User: The target is nuclear protein SET, from the Parcubacteria group.

Target sequence: MAYTCPKIEVRKSSIEGTGVFTKEAIEKEEIVCDFSGSKGYFFSLKERAEDLHEWNDYDIQVSDDLFFGATKDSELEICDYINHSCDPNCGINGSLKIVAMRTIAADEEITFDYAMSESHKFRLACGCKRTNCREVLTGDDWQIPELQRRYKGYFSQYLQDKIAVNHKK

Starting binder: SREELKREVRRLASKYAFSARFPGEIPIEAVLEIISQMYAIVRANPELFSEELREKVERLYEKYRGAVARGESVAEAAAQ

Structure prediction before any mutation:
Amino acid sequence: MAYTCPKIEVRKSSIEGTGVFTKEAIEKEEIVCDFSGSKGYFFSLKERAEDLHEWNDYDIQVSDDLFFGATKDSELEICDYINHSCDPNCGINGSLKIVAMRTIAADEEITFDYAMSESHKFRLACGCKRTNCREVLTGDDWQIPELQRRYKGYFSQYLQDKIAVNHKK
Amino acid sequence: SREELKREVRRLASKYAFSARFPGEIPIEAVLEIISQMYAIVRANPELFSEELREKVERLYEKYRGAVARGESVAEAAAQ
Repeated sequence: MAYTCPKIEVRKSSIEGTGVFTKEAIEKEEIVCDFSGSKGYFFSLKERAEDLHEWNDYDIQVSDDLFFGATKDSELEICDYINHSCDPNCGINGSLKIVAMRTIAADEEITFDYAMSESHKFRLACGCKRTNCREVLTGDDWQIPELQRRYKGYFSQYLQDKIAVNHKK
Repeated sequence: SREELKREVRRLASKYAFSARFPGEIPIEAVLEIISQMYAIVRANPELFSEELREKVERLYEKYRGAVARGESVAEAAAQ
């Protein structure tokens, strides 16, 4: 099973459907979720597109060509319901950990920005309703300079490496 | 069921492949546990898994068991 911080639970979300919320304050850098023990699979972009598994939309990109997630509803865990926000309170550590970027108050929704992990081709309308909402999310968002500054150190490792290479050029 | 066992081995194999490709993401003790689960399943169900696969999993199990005993990293074990 994935590690799930005992402070979090699912509730109805104003962003999208079901979301994850904290019952108590979470401190900066606290691990909220760790997917390394999860029931999910690692699968390629090709496998994702071919519908070869009993997959759903709850996955996260971990490299240019690889995703991790549940391939059927029975594999879903609390952390799979974490929603996107353009004004998130969590970021990514390594490839499989969700960590708090700041102190998170009780009853806040746990969110991260899909720009922190996703680089594949997609378009998704954003429902986060934050004043800085990008309205449409895409696989190019990690390249936005303002986000690279705001989320420094909180991108999935493969994206941090790409950002580091680009800055040396 | 037969299909559930095959699915579980594929799931565990995917986690091992990730850990070998990206050493440092999953600690070596957890990697050994992944391999141990694969080994237990294929050993108990020889009619469902080819001899080639069963031998591969056994070699991985012995390799990683030794690596843990020697205090090696995933990077060191995967390079062997």

Reply: All structures and binding effects here are computed estimates, untested by experiment.

User: The binder's Arg21, on helix 1, forms a salt bridge with the target's Asp65. In which direction does R21Y push predicted binding?

Reply: Sharply downward, and the mutant has no reliable placement on the target. Tyrosine is neutral, so losing the charge pair is a likely cause.

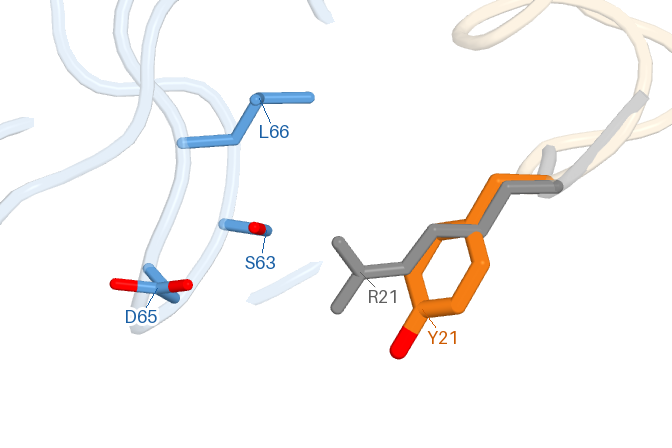
R21Y near the target's Ser63, Asp65 and Leu66, with the old side chain gray, the new one orange and target residues blue. The close-ups each come from a single predicted structure, whose polar contacts are dashed; the description keeps to bonds found in a majority of the models.

User: On helix 1, Arg10 grazes the target's Tyr41, Arg11 lies along its Lys39 to Tyr41, and Ser14 hydrogen-bonds to its Phe42 backbone. Is R10F/R11F/S14A a worse binder than the incumbent, our best design so far?

Reply: Yes, it is predicted to bind far worse, with no dependable pose. Alanine lacks serine's hydroxyl and stiff rings replace flexible arginines, though these effects cannot be separated.

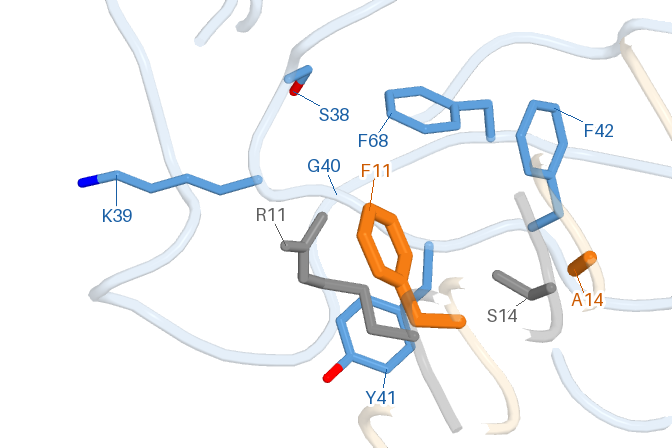
R11F/S14A beside the target's Lys39, Gly40, Tyr41 and Phe42.

User: Arg7, early in helix 1, hydrogen-bonds to the target's Tyr41 and Thr71, rests against its like-charged Lys72 and pairs with its Glu75. Does R7Q cost us binding?

Reply: Yes, modelled binding drops and the pose becomes uncertain. Glutamine can hydrogen-bond, but it is shorter and uncharged, so it probably cannot replace the bridge to Glu75.

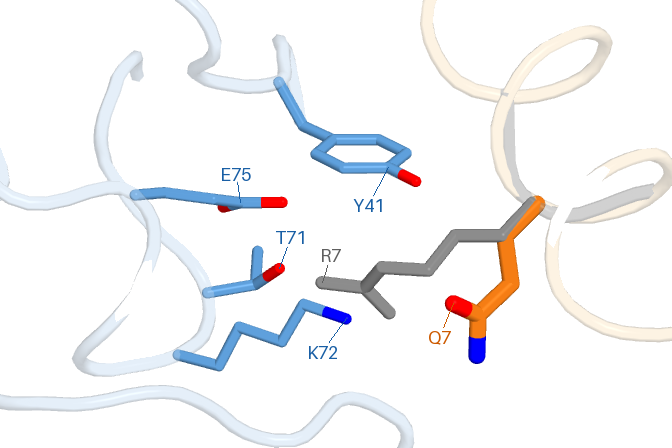
R7Q, overlaid on the earlier pose, with the target's Tyr41, Thr71, Lys72 and Glu75.

User: Would R7V/R11F/S14Y make the binder better? The original residues all meet the target around its Tyr41 and Phe42.

Reply: Probably not; the prediction is much worse, with no settled pose. Valine cannot make the salt bridge, and tyrosine may be too bulky where serine approaches the target's backbone, but neither edit is isolated.

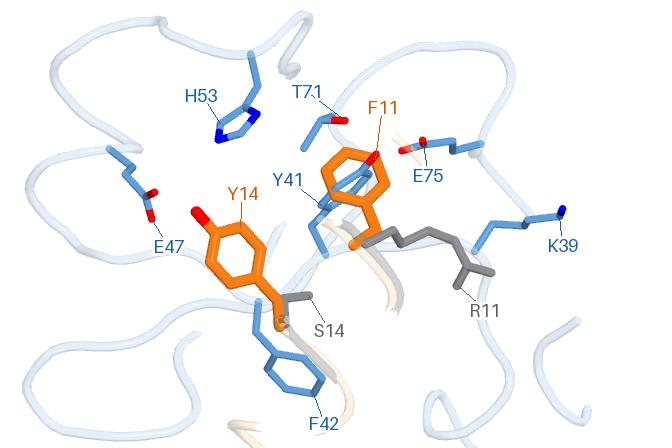
R11F/S14Y, overlaid on the earlier pose, near the target's Lys39, Tyr41 and Phe42.

User: R7L/S14A/F18R changes two of those hydrogen-bonding residues and Phe18, which nestles from helix 1 against the target's Phe42, Val62, Leu66 and Leu96. True or false: it no longer binds as well as the incumbent.

Reply: True, by a wide predicted margin, and its placement is unreliable. Putting a charge into that hydrophobic patch is probably costly, as may be the loss of polar groups at 7 and 14.

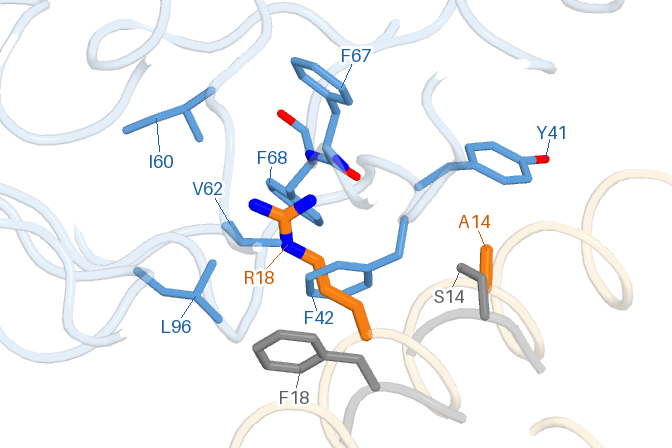
F18R/S14A, overlaid on the earlier pose, with the target's Phe42, Val62 and Leu96.

User: Where does R7K/R10E/R21H push binding? It replaces the arginines that meet the target's Glu75, Tyr41 and Asp65.

Reply: Steeply downward in the prediction, with no trustworthy pose. Lysine keeps the charge but has less reach and fewer hydrogen-bond donors, while histidine is short and mostly neutral. Both salt bridges may suffer, and Glu10's part is unknown.

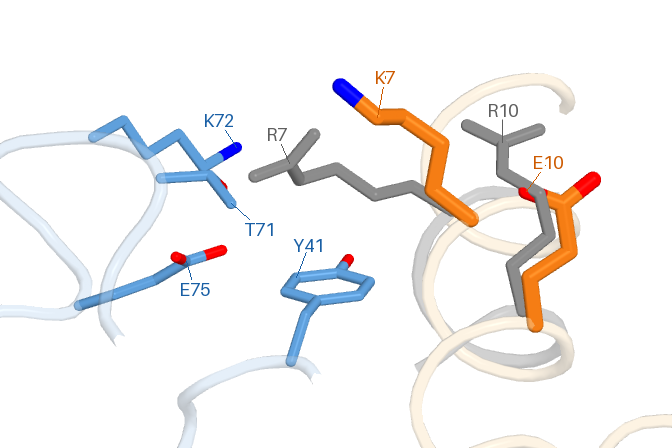
R7K/R10E near the target's Tyr41, Thr71, Lys72 and Glu75.

User: Glu25, in the loop after helix 1, touches the target's Gly94 and hydrogen-bonds to its Ser95. Is R10K/F18L/E25L, which also alters the light Tyr41 contact and the ring in the hydrophobic patch, worse than the incumbent?

Reply: Yes, computed binding is far worse, and no clear pose emerges. Leucine's side chain cannot hydrogen-bond at 25 and may underfill the patch at 18, though the blame cannot be divided.

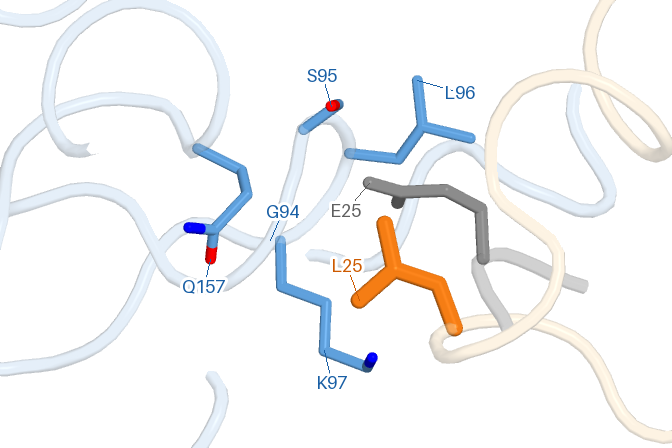
E25L, overlaid on the earlier pose, beside the target's Gly94, Ser95 and Leu96.

User: In that loop, Phe22 brushes the target's Ser63 and Leu66, and Ile26 rests on its Ser36. Does F18H/F22W/I26L, which changes these and the ring in the patch, cost us anything?

Reply: Yes, a great deal of predicted binding, along with any reliable pose. Histidine may be too polar for the patch, and the reshaped loop side chains may also fit poorly.

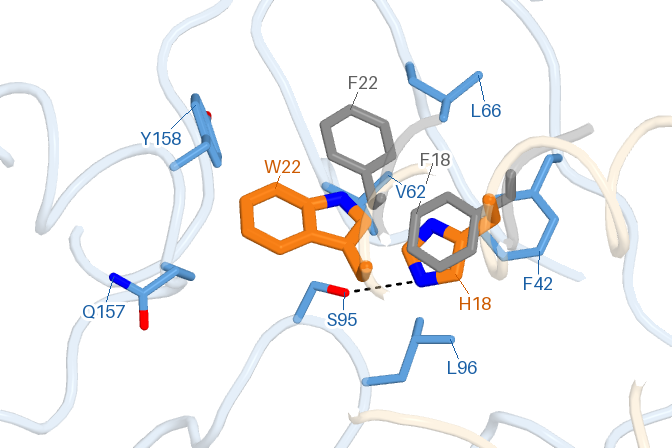
F18H/F22W near the target's Phe42, Val62, Leu66 and Leu96.

User: Lys15, on helix 1, touches the target's Phe42 and hydrogen-bonds to its backbone at Ser36 and Ser38. Would R11F/K15V/R21F help, given that it also replaces the arginines by the target's Gly40 and Asp65?

Reply: Probably not; modelled binding is much worse and the docking is uncertain. None of the new side chains can donate a hydrogen bond or pair with an acid, which plausibly matters at these polar sites.

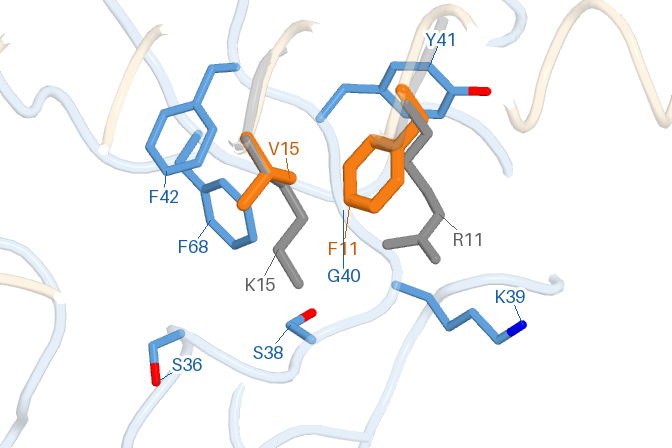
R11F/K15V, overlaid on the earlier pose, near the target's Ser36, Ser38, Gly40 and Phe42.

User: Ala30, on helix 2, has no consistent contact with the target. True or false: with A30V, the binder no longer binds as well as the incumbent.

Reply: False; it is predicted to bind better, and A30V becomes the incumbent. Valine just reaches the target's Ser36. Its extra bulk may fill space at the interface's edge, although so faint a contact explains little.

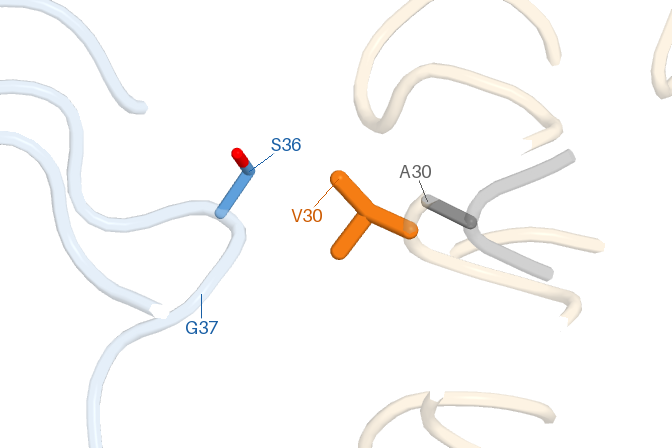
A30V beside the target's Ser36 and Gly37.

User: Tyr64, on helix 3, makes no lasting target contact either. Which way does Y64F move binding?

Reply: Downward, in the prediction. Phe64 also stays clear of the target, but the binder's Arg7 loses its hydrogen bond to the target's Thr71 and its bridge to Glu75. Removing the hydroxyl may subtly shift the binder's fold, though the contacts do not show how.

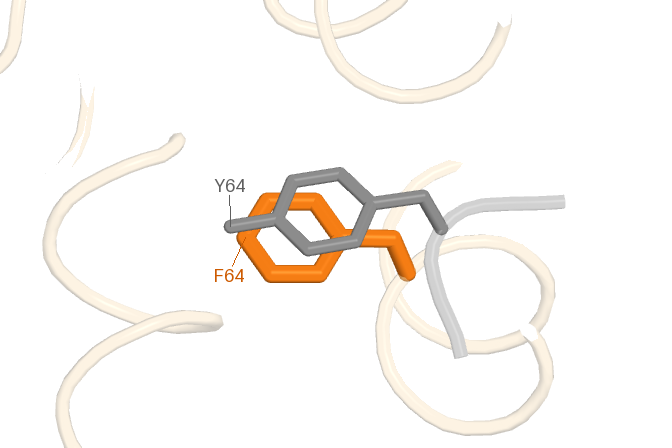
Y64F, with no target residue close enough to draw.

User: Arg10 skims the target's Tyr41, Arg21 pairs with its Asp65, and Ile34 on helix 2 has no regular target contact. Is R10Y/R21Y/I34M worse than the incumbent?

Reply: Yes, far worse as modelled, with no convincing pose. R21Y alone caused a large predicted loss earlier, so the missing salt bridge may be explanation enough.

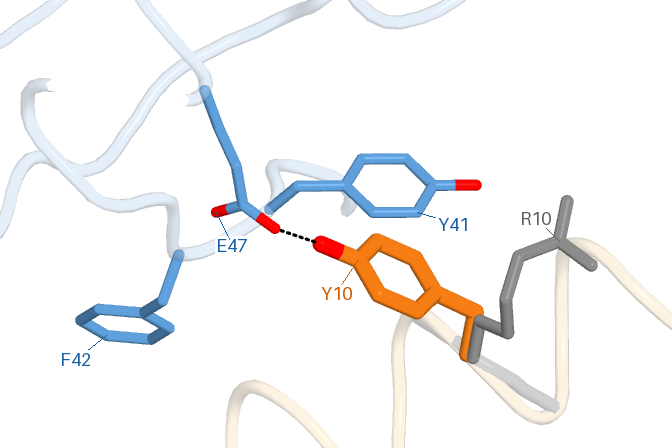
R10Y near the target's Tyr41, Phe42 and Glu47.

User: Gln37, on helix 2, does not steadily touch the target. Does Q37K cost us any binding?

Reply: Yes, predicted binding falls. Lys37 makes no steady contact either, so the interface does not explain the loss.

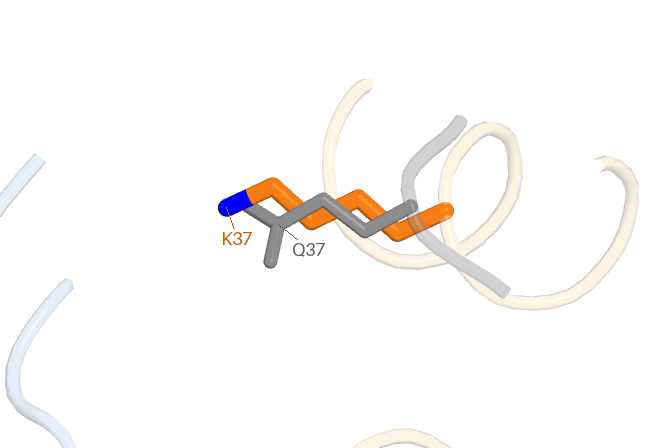
Q37K, with no target residue within drawing range.

User: Glu4 on helix 1 has no stable target contact, Arg7 bridges to the target's Glu75, and Val30 grazes its Ser36. Would E4Y/R7Y/V30F improve the binder?

Reply: Probably not; computed binding is worse. Tyr7 lies against the target's Tyr41, Lys72 and Glu75 and hydrogen-bonds to Thr71 and Glu75, while Tyr4 only brushes the target's Lys72 and Phe30 its Ser36. The binder's Ser14 gains contact with Tyr41, but its Lys15 loses the bond to Ser36. A neutral hydrogen bond may be a poor substitute for the salt bridge, though the other edits could contribute.

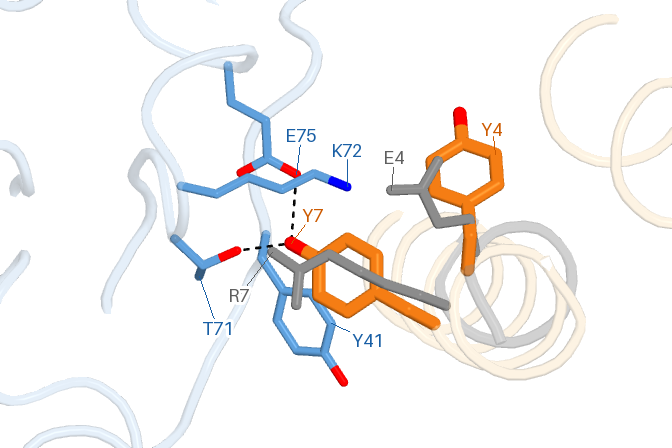
R7Y/E4Y with the target's Tyr41, Thr71, Lys72 and Glu75.

User: Phe18 still sits against the target's Phe42, Val62, Leu66 and Leu96. True or false: F18M binds less well than the incumbent.

Reply: True; the predicted loss is large and the pose is in doubt. Methionine is hydrophobic but slender and flexible, which suggests that the patch needs phenylalanine's broad, nonpolar ring.

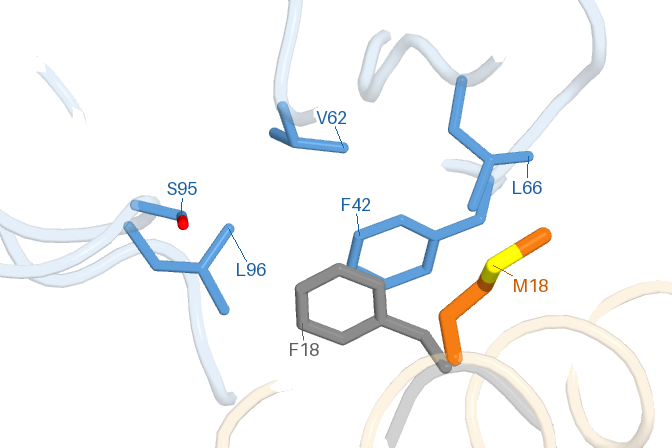
F18M, overlaid on the earlier pose, among the target's Phe42, Val62, Leu66 and Leu96.

User: Lys15 touches the target's Phe42 and bonds to its Ser36 and Ser38 backbone, while Gln37 and helix 4's Ala78 lack steady target contacts. In which direction does K15H/Q37K/A78L push binding?

Reply: Upward, by prediction, and this mutant becomes the incumbent. His15 fits against the target's Gly37, Phe42 and Phe68 and hydrogen-bonds to its Gly40 backbone. The binder's Arg11 gains a bond to that backbone too, and its Ser14 meets the target's Tyr41 as Arg7 lets go of it. Lys37 and Leu78 remain off the interface.

A ring that also hydrogen-bonds plausibly suits this mix of aromatic side chains and backbone. Q37K alone was unfavorable, but the gain cannot be assigned to K15H without separating it from A78L.

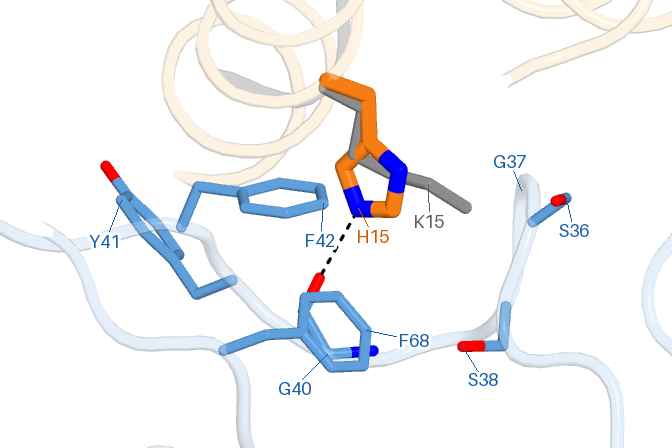
K15H among the target's Gly37, Gly40, Phe42 and Phe68.

User: Besides those His15 contacts, Phe18 now meets the target's Phe42, Val62 and Leu96, and Val30 its Met1. Is H15R/F18Y/V30S worse than the incumbent?

Reply: Yes, it is expected to bind far worse, and its position is unresolved. Arginine may fit poorly in histidine's place, tyrosine brings a hydroxyl to the hydrophobic patch, and serine gives up nonpolar bulk. Any of these could be responsible.

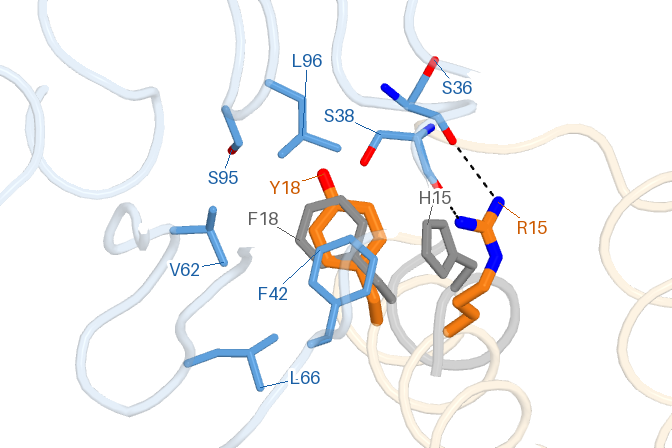
H15R/F18Y near the target's Ser36, Phe42, Val62 and Leu96.

User: The loop's Ile26 rests against the target's Ser36 and Leu96. Does I26Y cost us anything?

Reply: Yes, modelled binding falls steeply. Tyr26 keeps both contacts and adds a hydrogen bond to the target's Gly37 backbone, and the binder's Arg7 regains the target's Tyr41. However, the binder's Arg11 loses its bonds to the target's Lys39 and Gly40 backbone. The larger ring may nudge helix 1 out of its preferred seat.

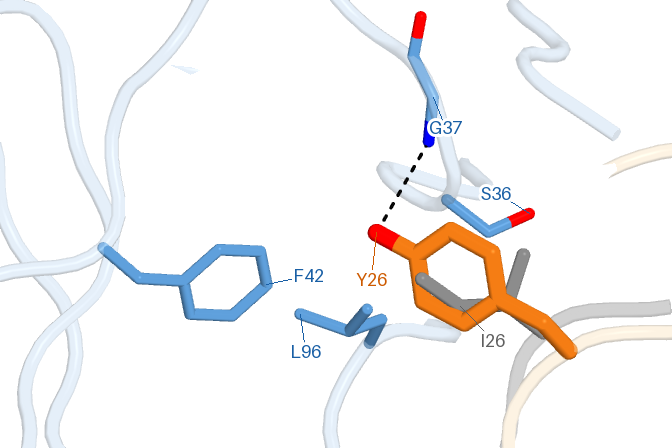
I26Y with the target's Ser36, Gly37, Phe42 and Leu96.

User: Which design is best overall, and what does this target want?

Reply: The best carries K15H/A30V/Q37K/A78L. It is predicted to bind far better than the start, with a confidently modelled interface.

Final binder: SREELKREVRRLASHYAFSARFPGEIPIEVVLEIISKMYAIVRANPELFSEELREKVERLYEKYRGAVARGESVAEALAQ

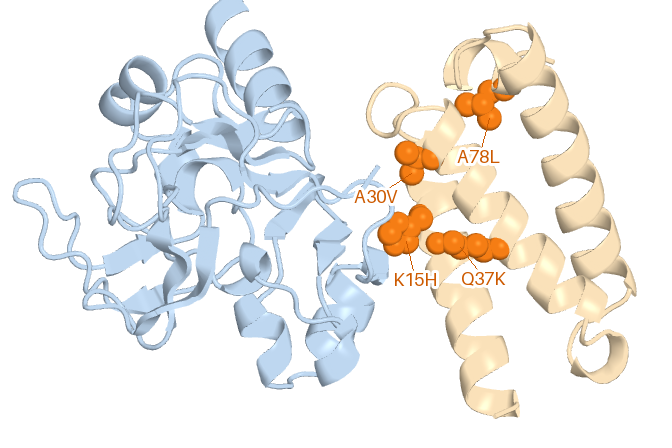
The final complex, with the target pale blue, the binder pale orange and side chains that differ from the start as orange spheres.

The predictions favor a binder whose helix 1 carries most of the interface, with Phe18 on the target's Phe42, Val62 and Leu96, and arginines at 7 and 21 pairing with the target's Glu75 and Asp65. Between those arginines, Arg11, Ser14 and His15 hydrogen-bond to the target's backbone from Ser38 to Phe42, though support for them comes only from combined edits, as it does for Glu25, which bonds to the target's Ser95. At the edge, the models favor medium-sized hydrophobic side chains, Ile26 and Val30.

They argue against neutral replacements for the bridging arginines, swapping out Phe18, a bulky ring at 26, and treating positions off the interface, such as 64, as free to change.